Side-chain swaps in a nanobody against gamma-glutamylcyclotransferase

A tryptophan heads a run of three ring-bearing residues in one loop of the target, a gamma-glutamylcyclotransferase from Flammeovirgaceae. Every structure and effect described here comes from computer prediction, not measurement.

Target sequence: MNSYLFVYGTLMKDFPNAMAEFLHNHSNFVGKGTVNGILYSVTNWHFPYPIAVLNSQDQKIFGEIFHIYPGKIKKVFDVLDQYEGVGEQFSQPNEYTRTEVSISISEQEKVLKCWIYSSSKTSHNLSVIKSGNFRQFLKDNPC

Starting nanobody: EVQLVESGGGVVQPGGSLRLSCVASRISFVIYLMAWYRQTPGNQRDWLATIKGNRNTVYADSVKGRFTVSRDNAKNTVYLQMNSLRPEDTALYYCRDDRTGYWGQGTLVTVSS

Structure prediction before any mutation:
């Protein structure tokens, strides 16, 4: 099973939540990367969260790559899948699906196959994050 | 600035139940990402459960099946239902706005015979 995860939201480095800390304590930070797709903000909450919709467009989503420790792969994905609501036990269609995609590594002319949580459906309360960059979006939209 | 106040702690016998509450005040919005933690003397705070605004939940293995987190968004309140309590569940219990890192002040749970 692939041990690389690409994250583009609240699981990135320095986010103050239990699931980010869990991921980071069971993996090594590899670096920054991009994937082709459109990043959306779910706007029905005061503090928005991001959703990636993957496609073959020219737009890019910026994020971070983590390499999960070999003995921790099942544990990490079991927890994160539940956190993201991925699986048959959750309402269908799931808000996210976990799929593998090629991630372009920012400081190298290489790609790395990584898991990503992305949208499995269109949603009514989405606004485009034009930069494709959730950190930049939060700086531009404080509170 | 947000204020988080936990309540519902107390003394209970092993096998008993308690329901903790965490009320968010001094804000006009509902906190999307809330989590429960606990701490015993001399140890780090341990994550127990997380609930999203859409009520999706995730639990630590140590409490799965015994603890249930829920929320009432109209009251800006999150609950932790603790069943089948054991002496090792004795701890100070905190809620946290897990998006921003703000902590509540904690409520003490003591499980003893």
């Amino acid at each position: 099973m692939n041990s690389y995860l690409f994250v583009y939201g609240t699981l990135m480095k320095d986010f103050p939540n239990a699931m980010a800390e869990f991921l980071h304590n069971h993996s090594n930070f590899v670096g920054k990367g991009t994937v082709n797709g459109i990043l959306y903000s779910v706007t029905n909450w005061h503090f928005p969260y991001p959703i990636a919709v993957l496609n073959s467009q020219d737009q890019k989503i910026f994020g971070e790559i983590f390499h999960i420790y070999p003995g921790k792969i099942k544990k990490v994905f079991d927890v994160l899948d539940q956190y993201e609501g991925v699986g048959e036990q959750f309402s269908q269609p799931n808000e996210y699906t976990r799929t593998e995609v090629s991630i372009s590594i920012s400081e190298q002319e290489k790609v790395l196959k990584c898991w990503i949580y992305s949208s499995s459906k269109t949603s009514h309360n989405l606004s485009v994050i034009k930069s494709g960059n959730f950190r930049q979006f939060l700086k531009d939209n404080p509170c | 600035e947000v204020q988080l106040v936990e309540s519902g702690g107390g003394v209970v016998q092993p096998g008993g139940s308690l329901r903790l509450s965490c009320v968010a005040s001094r804000i006009s919005f509902v906190i999307y990402l809330m989590a429960w933690y606990r701490q015993t003397p001399g140890n780090q705070r341990d994550w127990l459960a997380t609930i999203k605004g859409n009520r999706n939940t995730v639990y630590a293995d140590s409490v799965k099946g015994r603890f249930t987190v829920s929320r009432d968004n109209a009251k800006n309140t999150v609950y932790l239902q603790m069943n089948s309590l054991r002496p090792e569940d004795t701890a100070l219990y905190y809620c946290r706005d897990d998006r921003t890192g703000y902590w509540g002040q904690g409520t003490l749970v003591t499980v003893s015979s």

Numbering is sequential along each chain, without antibody conventions. The target's Trp45, His46 and Phe47 initially meet the binder's CDR1 and CDR3 loops. CDR2 lies against target Gln82, Tyr83 and Glu84, in a helix, while CDR3 and the framework reach target residues 17 to 19. Each variant carries several swaps in the binder and is compared with the parent, the best design so far.

(1) Glycine in place of Leu33, phenylalanine in place of Asn56 and tyrosine in place of Arg96 are predicted to diminish binding sharply. In the parent, Leu33 rests on target Tyr83 and Asn56 on target Phe90, while Arg96 only grazes the target. Glycine removes a packing side chain, but without a reliable model of the complex the cause stays uncertain.

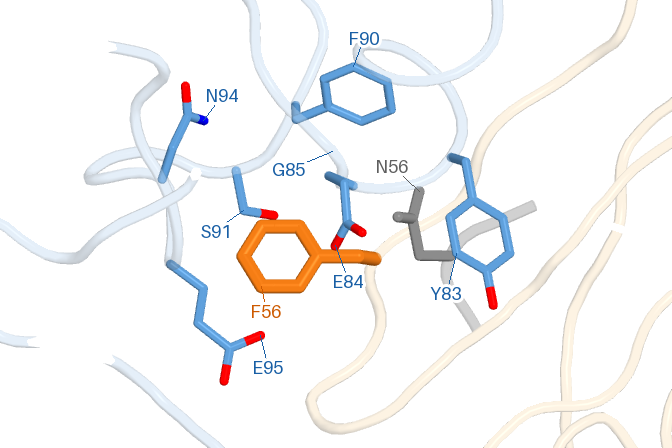
Phenylalanine (orange) in place of Asn56 (gray), near target Tyr83, Glu84 and Phe90 (blue). The close-ups each come from a single predicted structure, whose polar contacts are dashed; the discussion ignores those that don't recur across predictions.

(2) With phenylalanine in place of both Lys52 and Arg96, and isoleucine in place of Thr100, predicted affinity is far lower. No dependable pose emerges. Lys52, in CDR2, hydrogen-bonds to the backbone of target Tyr83 and forms a salt bridge with target Glu84. A phenyl ring can do neither, which may contribute.

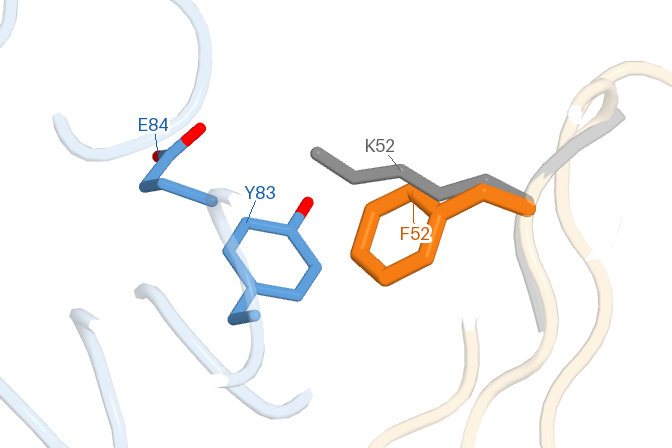
Phenylalanine in place of Lys52, laid onto the parent's pose beside target Tyr83 and Glu84.

(3) Tyrosine in place of Asn56, valine in place of Thr57 and lysine in place of Arg99 are strongly disfavored by the calculation. Tyr56 adds contact with target Gly85, and Val57 gains a backbone hydrogen bond to target Gln82. Lys99 still touches target Phe47 but lacks the arginine's bond to the backbone of target Pro48. These mixed changes do not explain so large a drop.

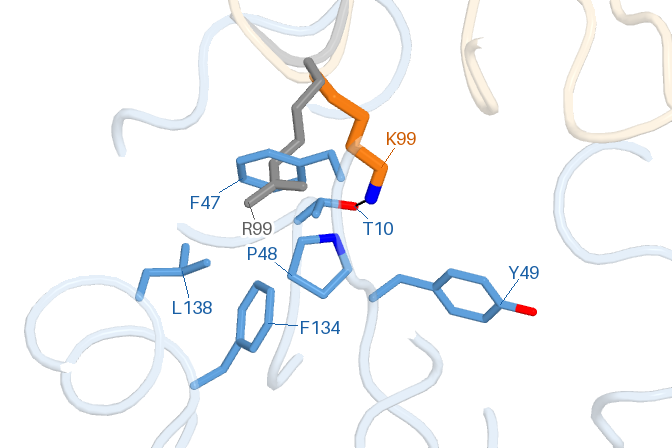
Lysine in place of Arg99, with target Thr10, Phe47 and Pro48.

(4) Serine in place of Asn56, lysine in place of Arg99 and glutamate in place of Gly101 give much lower predicted affinity. The complex cannot be modelled with confidence. Gly101, in CDR3, lies at the edge of target Pro16, where a charged side chain might fit poorly, though either other swap could be responsible.

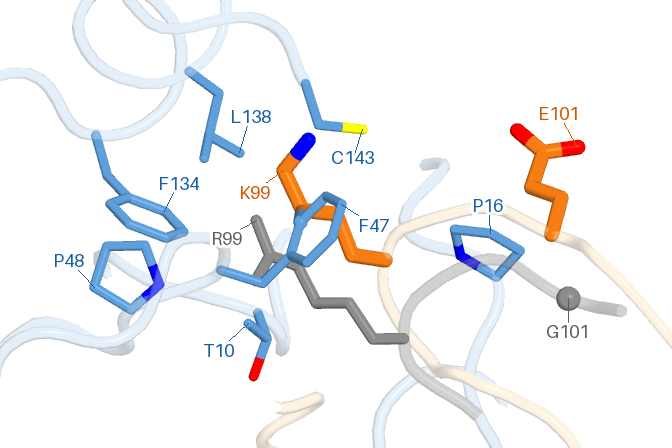
Lysine in place of Arg99 and glutamate in place of Gly101, near target Pro16 and Phe47.

(5) Tyrosine in place of Phe29, lysine in place of Thr57 and leucine in place of Arg99 are predicted to boost binding, and this variant becomes the parent. Tyr29 keeps target His46 but leaves Phe47, and position 57 remains peripheral. Leu99 gives up the bond to target Pro48 and nestles against target Thr10 and Phe47. A hydrophobic side chain plausibly suits that ring, although its share of the gain is unknown.

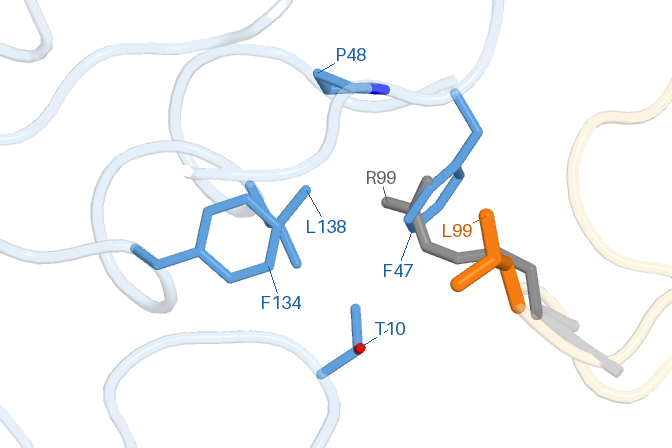
Leucine in place of Arg99, beside target Thr10 and Phe47.

(6) Arginine in place of Tyr29, tryptophan in place of Leu33 and serine in place of Gly101 leave predicted affinity essentially unchanged, so the parent stays. Arg29 reaches the backbone of target Thr43. Trp33 spreads across target Thr10, Phe47, Tyr49 and Tyr83, hydrogen-bonding to the last, while binder Lys52 loses its own bond to that residue. Gains and losses may cancel.

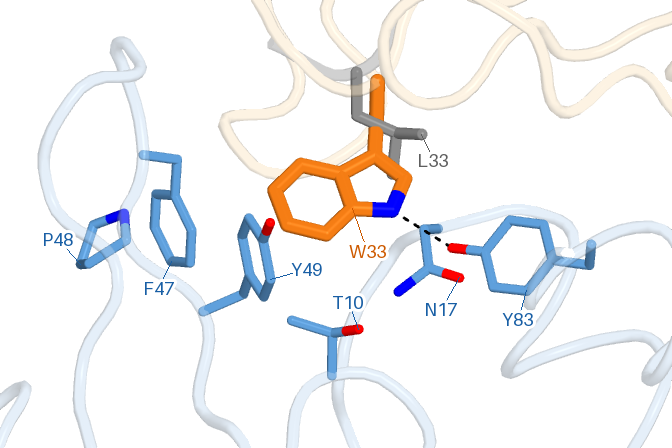
Tryptophan in place of Leu33, among target Phe47, Tyr49 and Tyr83.

(7) The calculation heavily disfavors tryptophan in place of Lys52, serine in place of Val58 and glutamate in place of Asp98. No credible pose remains, and three established contacts are altered at once. Besides the lysine's charge, the variant sacrifices the valine's packing against target Met19, Gln82 and Tyr83, and lengthens the aspartate that bonds to the backbone of target Ala18.

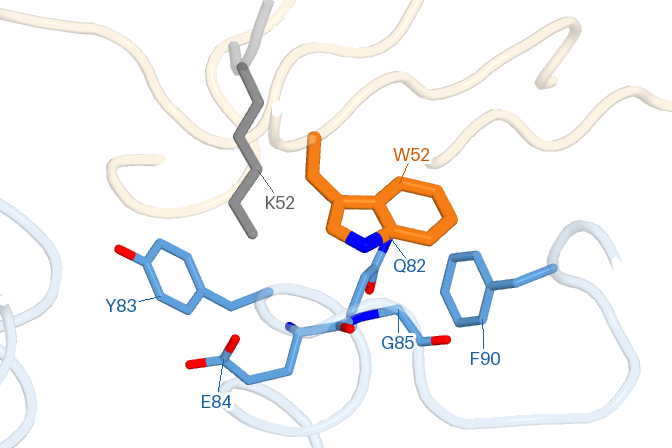
Tryptophan in place of Lys52, near target Tyr83 and Glu84.

(8) Glycine in place of Tyr29, asparagine in place of Tyr32 and tyrosine in place of Lys52 are predicted to diminish binding greatly. The binder's placement becomes uncertain. CDR1 loses the rings that cover target His46, Trp45 and Tyr49, and position 52 again loses its charge. Either loss could matter.

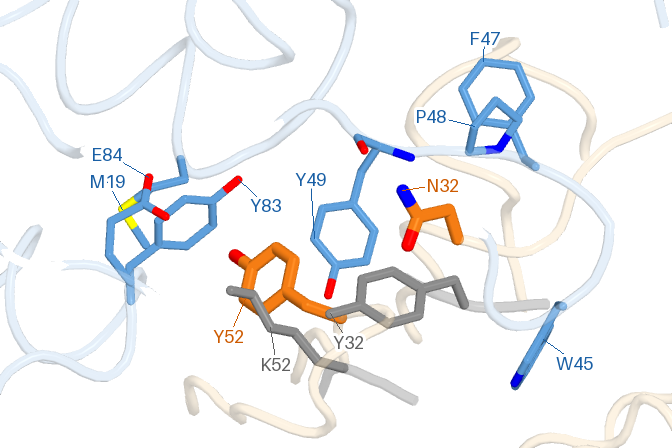
Asparagine in place of Tyr32 and tyrosine in place of Lys52, with target Trp45, Tyr49 and Tyr83.

(9) For tyrosine in place of Val30, tryptophan in place of Arg96 and isoleucine in place of Thr100, predicted affinity is far lower. No trustworthy complex results. In this parent Arg96 hydrogen-bonds to the backbone of target Pro16, a reach that a rigid indole may not reproduce. Tyrosine might also crowd target Trp45, which Val30 touches.

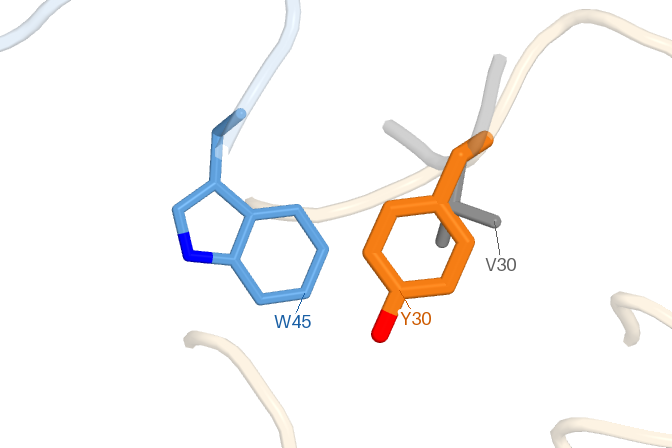
Tyrosine in place of Val30, laid onto the parent's pose beside target Trp45.

(10) Histidine in place of Tyr32, valine in place of Leu33 and arginine in place of Thr100 are favored by the calculation and carried forward. The smaller His32 and Val33 retain their target partners, Trp45 and Tyr49 for the former and Tyr83 for the latter. Arg100 extends from target Phe47 to His46, which binder Ser28 and Val30 also engage. Fuller enclosure of this aromatic loop may underlie the gain.

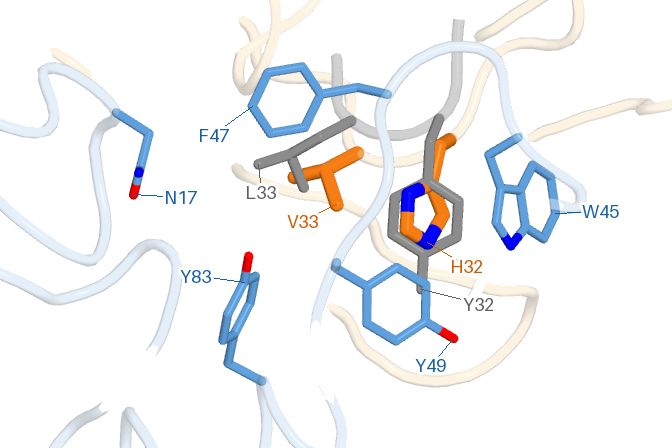
Histidine in place of Tyr32 and valine in place of Leu33, with target Trp45, Tyr49 and Tyr83.

(11) Arginine in place of both Ser28 and Asn56, with glutamine in place of Arg100, makes little difference to predicted binding, and the parent is kept. Position 28 loses its backbone bond to target His46, but Gln100 supplies a hydrogen bond there. Arg56 trades target Tyr83 for Glu84, Gly85 and Phe90. The interface appears rearranged without net benefit.

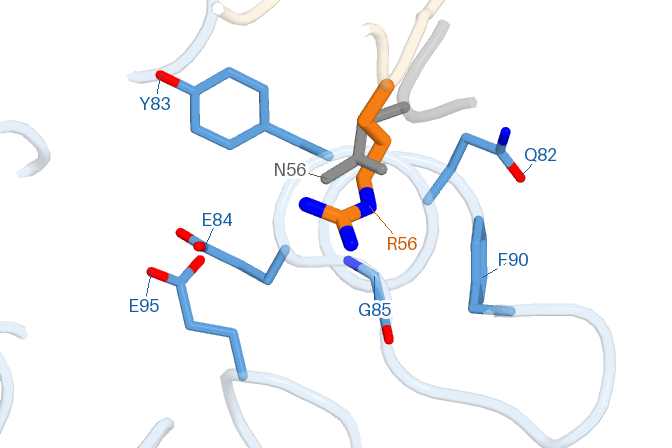
Arginine in place of Asn56, near target Glu84, Gly85 and Phe90.

(12) Phenylalanine in place of Tyr29, tyrosine in place of Arg55 and lysine in place of Asp98 lower predicted affinity steeply. The pose is unresolved. Phe29 merely restores the starting residue, so suspicion falls on the others. Arg55 bonds to the backbone of target Gln89 in the parent, and lysine cannot accept a backbone hydrogen bond as Asp98 presumably does at target Ala18.

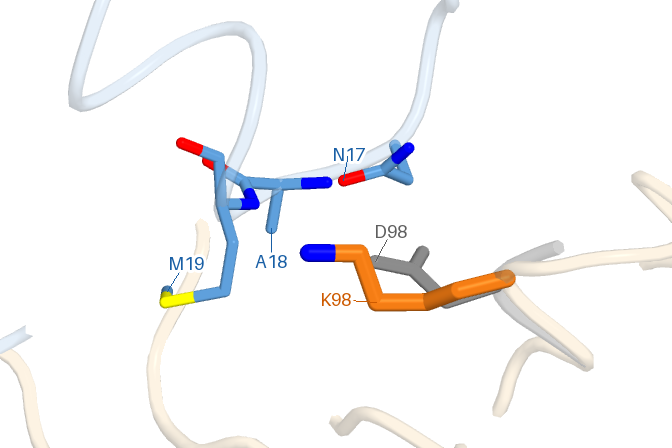
Lysine in place of Asp98, laid onto the parent's pose by target Asn17, Ala18 and Met19.

(13) Asparagine in place of Tyr29, aspartate in place of Thr50 and arginine in place of Lys57 are strongly disfavored by the calculation. The binder shifts, carrying position 29 from target His46 to Glu88, Phe90 and Ser91. Other CDR1 contacts with that histidine vanish too. Asp50 abandons target Tyr83, perhaps because a carboxylate is a poor partner for an aromatic face.

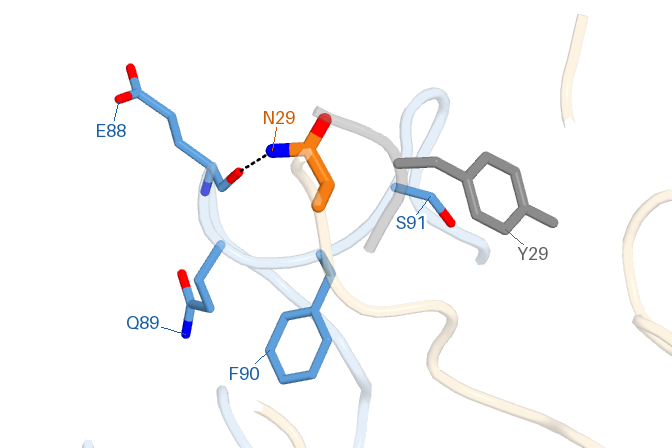
Asparagine in place of Tyr29 near target Glu88 and Phe90, with the parent laid onto the new pose.

(14) Isoleucine in place of both Asn56 and Asp98, with arginine in place of Leu99, is predicted to diminish binding severely. No convincing arrangement is found. The isoleucine side chains cannot reproduce the hydrogen bonds to the target backbone at Tyr83 and Ala18, a plausible cost, while position 99 reverts to its starting residue.

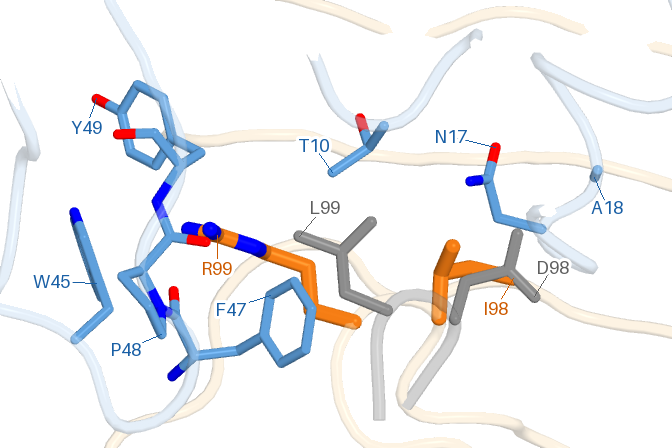
Isoleucine in place of Asp98 and arginine in place of Leu99, laid onto the parent's pose near target Ala18 and Phe47.

(15) With isoleucine in place of Val30, valine in place of Met34 and glutamate in place of Leu99, predicted affinity is higher, making this the new parent. Ile30 keeps target Trp45 but leaves His46, position 34 has no lasting contact, and Glu99 retains only target Phe47. This thinner interface does not explain the gain, though it suggests that position 99 need not be hydrophobic.

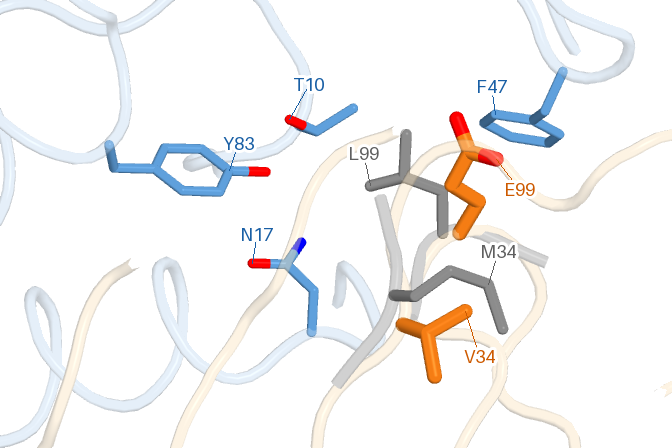
Valine in place of Met34 and glutamate in place of Leu99, with target Thr10, Asn17 and Phe47.

(16) Arginine in place of Lys57, leucine in place of Asp98 and alanine in place of Glu99 give far lower predicted affinity. The binder finds no well-defined position. Leucine lacks the carboxylate that meets target Ala18, and alanine offers target Phe47 little surface, so CDR3 may lose its hold on both.

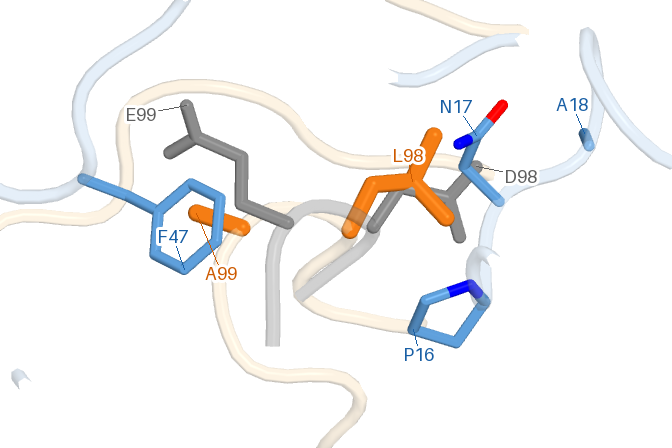
Leucine in place of Asp98 and alanine in place of Glu99, laid onto the parent's pose near target Ala18 and Phe47.

(17) The calculation strongly disfavors glutamate in place of His32, glycine in place of Arg55 and threonine in place of Lys57. Position 55 has no lasting contact before or after, and Thr57 preserves the backbone bond to target Gln82. Glu32, however, leaves target Trp45 and Tyr49, and binder Tyr29 slips off target His46. That aromatic pair probably prefers a ring to a carboxylate.

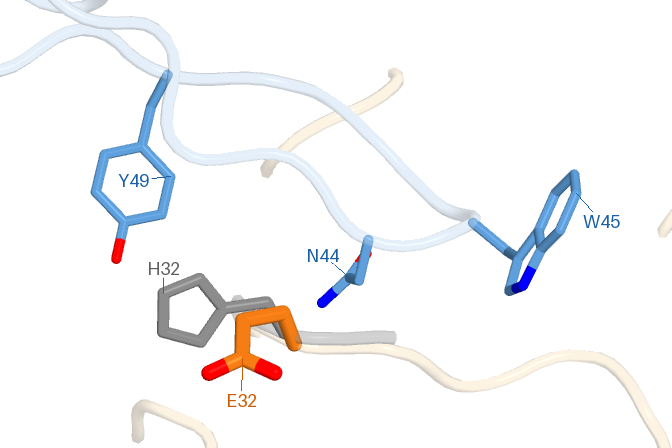
Glutamate in place of His32, beside target Trp45 and Tyr49.

(18) Isoleucine in place of Asn54, phenylalanine in place of Asn56 and tyrosine in place of Val58 are predicted to diminish binding substantially. In a displaced pose, Phe56 moves from target Phe90 to Met19, Gln82 and Tyr83, and Tyr58 leaves the latter two for target Phe22. Binder Trp47 and Thr50 lose their grip on target Met19 and Tyr83. The added rings may be too bulky for the original fit.

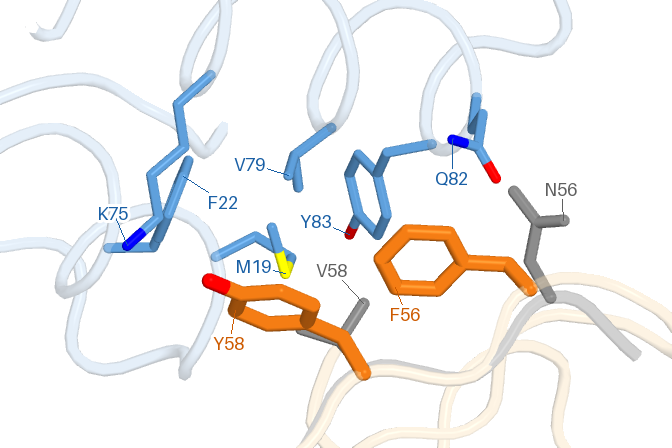
Phenylalanine in place of Asn56 and tyrosine in place of Val58, near target Met19, Phe22 and Tyr83, with the parent laid onto the new pose.

The best design is variant 15, which also inherits the swaps of variants 5 and 10. Its interface is confidently modelled, and its predicted affinity is far higher than that of the starting nanobody.

Final nanobody: EVQLVESGGGVVQPGGSLRLSCVASRISYIIHVVAWYRQTPGNQRDWLATIKGNRNKVYADSVKGRFTVSRDNAKNTVYLQMNSLRPEDTALYYCRDDERGYWGQGTLVTVSS

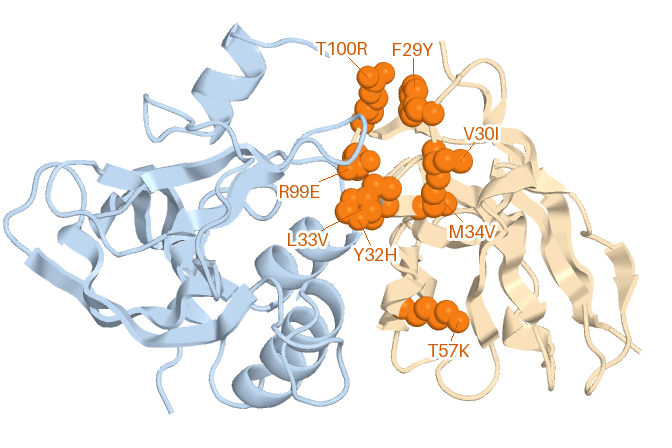
The final complex, with the target pale blue, the binder pale orange and side chains that differ from the start as orange spheres.

Since no swap is tested alone, each preference is an inference. Over the target's aromatic loop, the predictions favor rings at binder positions 29 and 32, a branched aliphatic residue at 30, and a long polar side chain at 100 that reaches both His46 and Phe47. Leucine and glutamate each accompany gains at binder position 99. Along the target helix bearing Tyr83, they favor compact Thr50 and Val58, with Lys52 donating a hydrogen bond to the backbone. At target residues 16 to 19, the binder's Arg96 and Asp98 supply hydrogen bonds to the backbone, supported by framework Tyr37 and Trp47.

Every variant that replaces binder Lys52, Arg96 or Asp98 is strongly disfavored, so these are best retained. The predictions also argue against aromatic bulk at binder positions 56 and 58, acidic residues at 32 and 50, and treating additional contacts as a gain in themselves.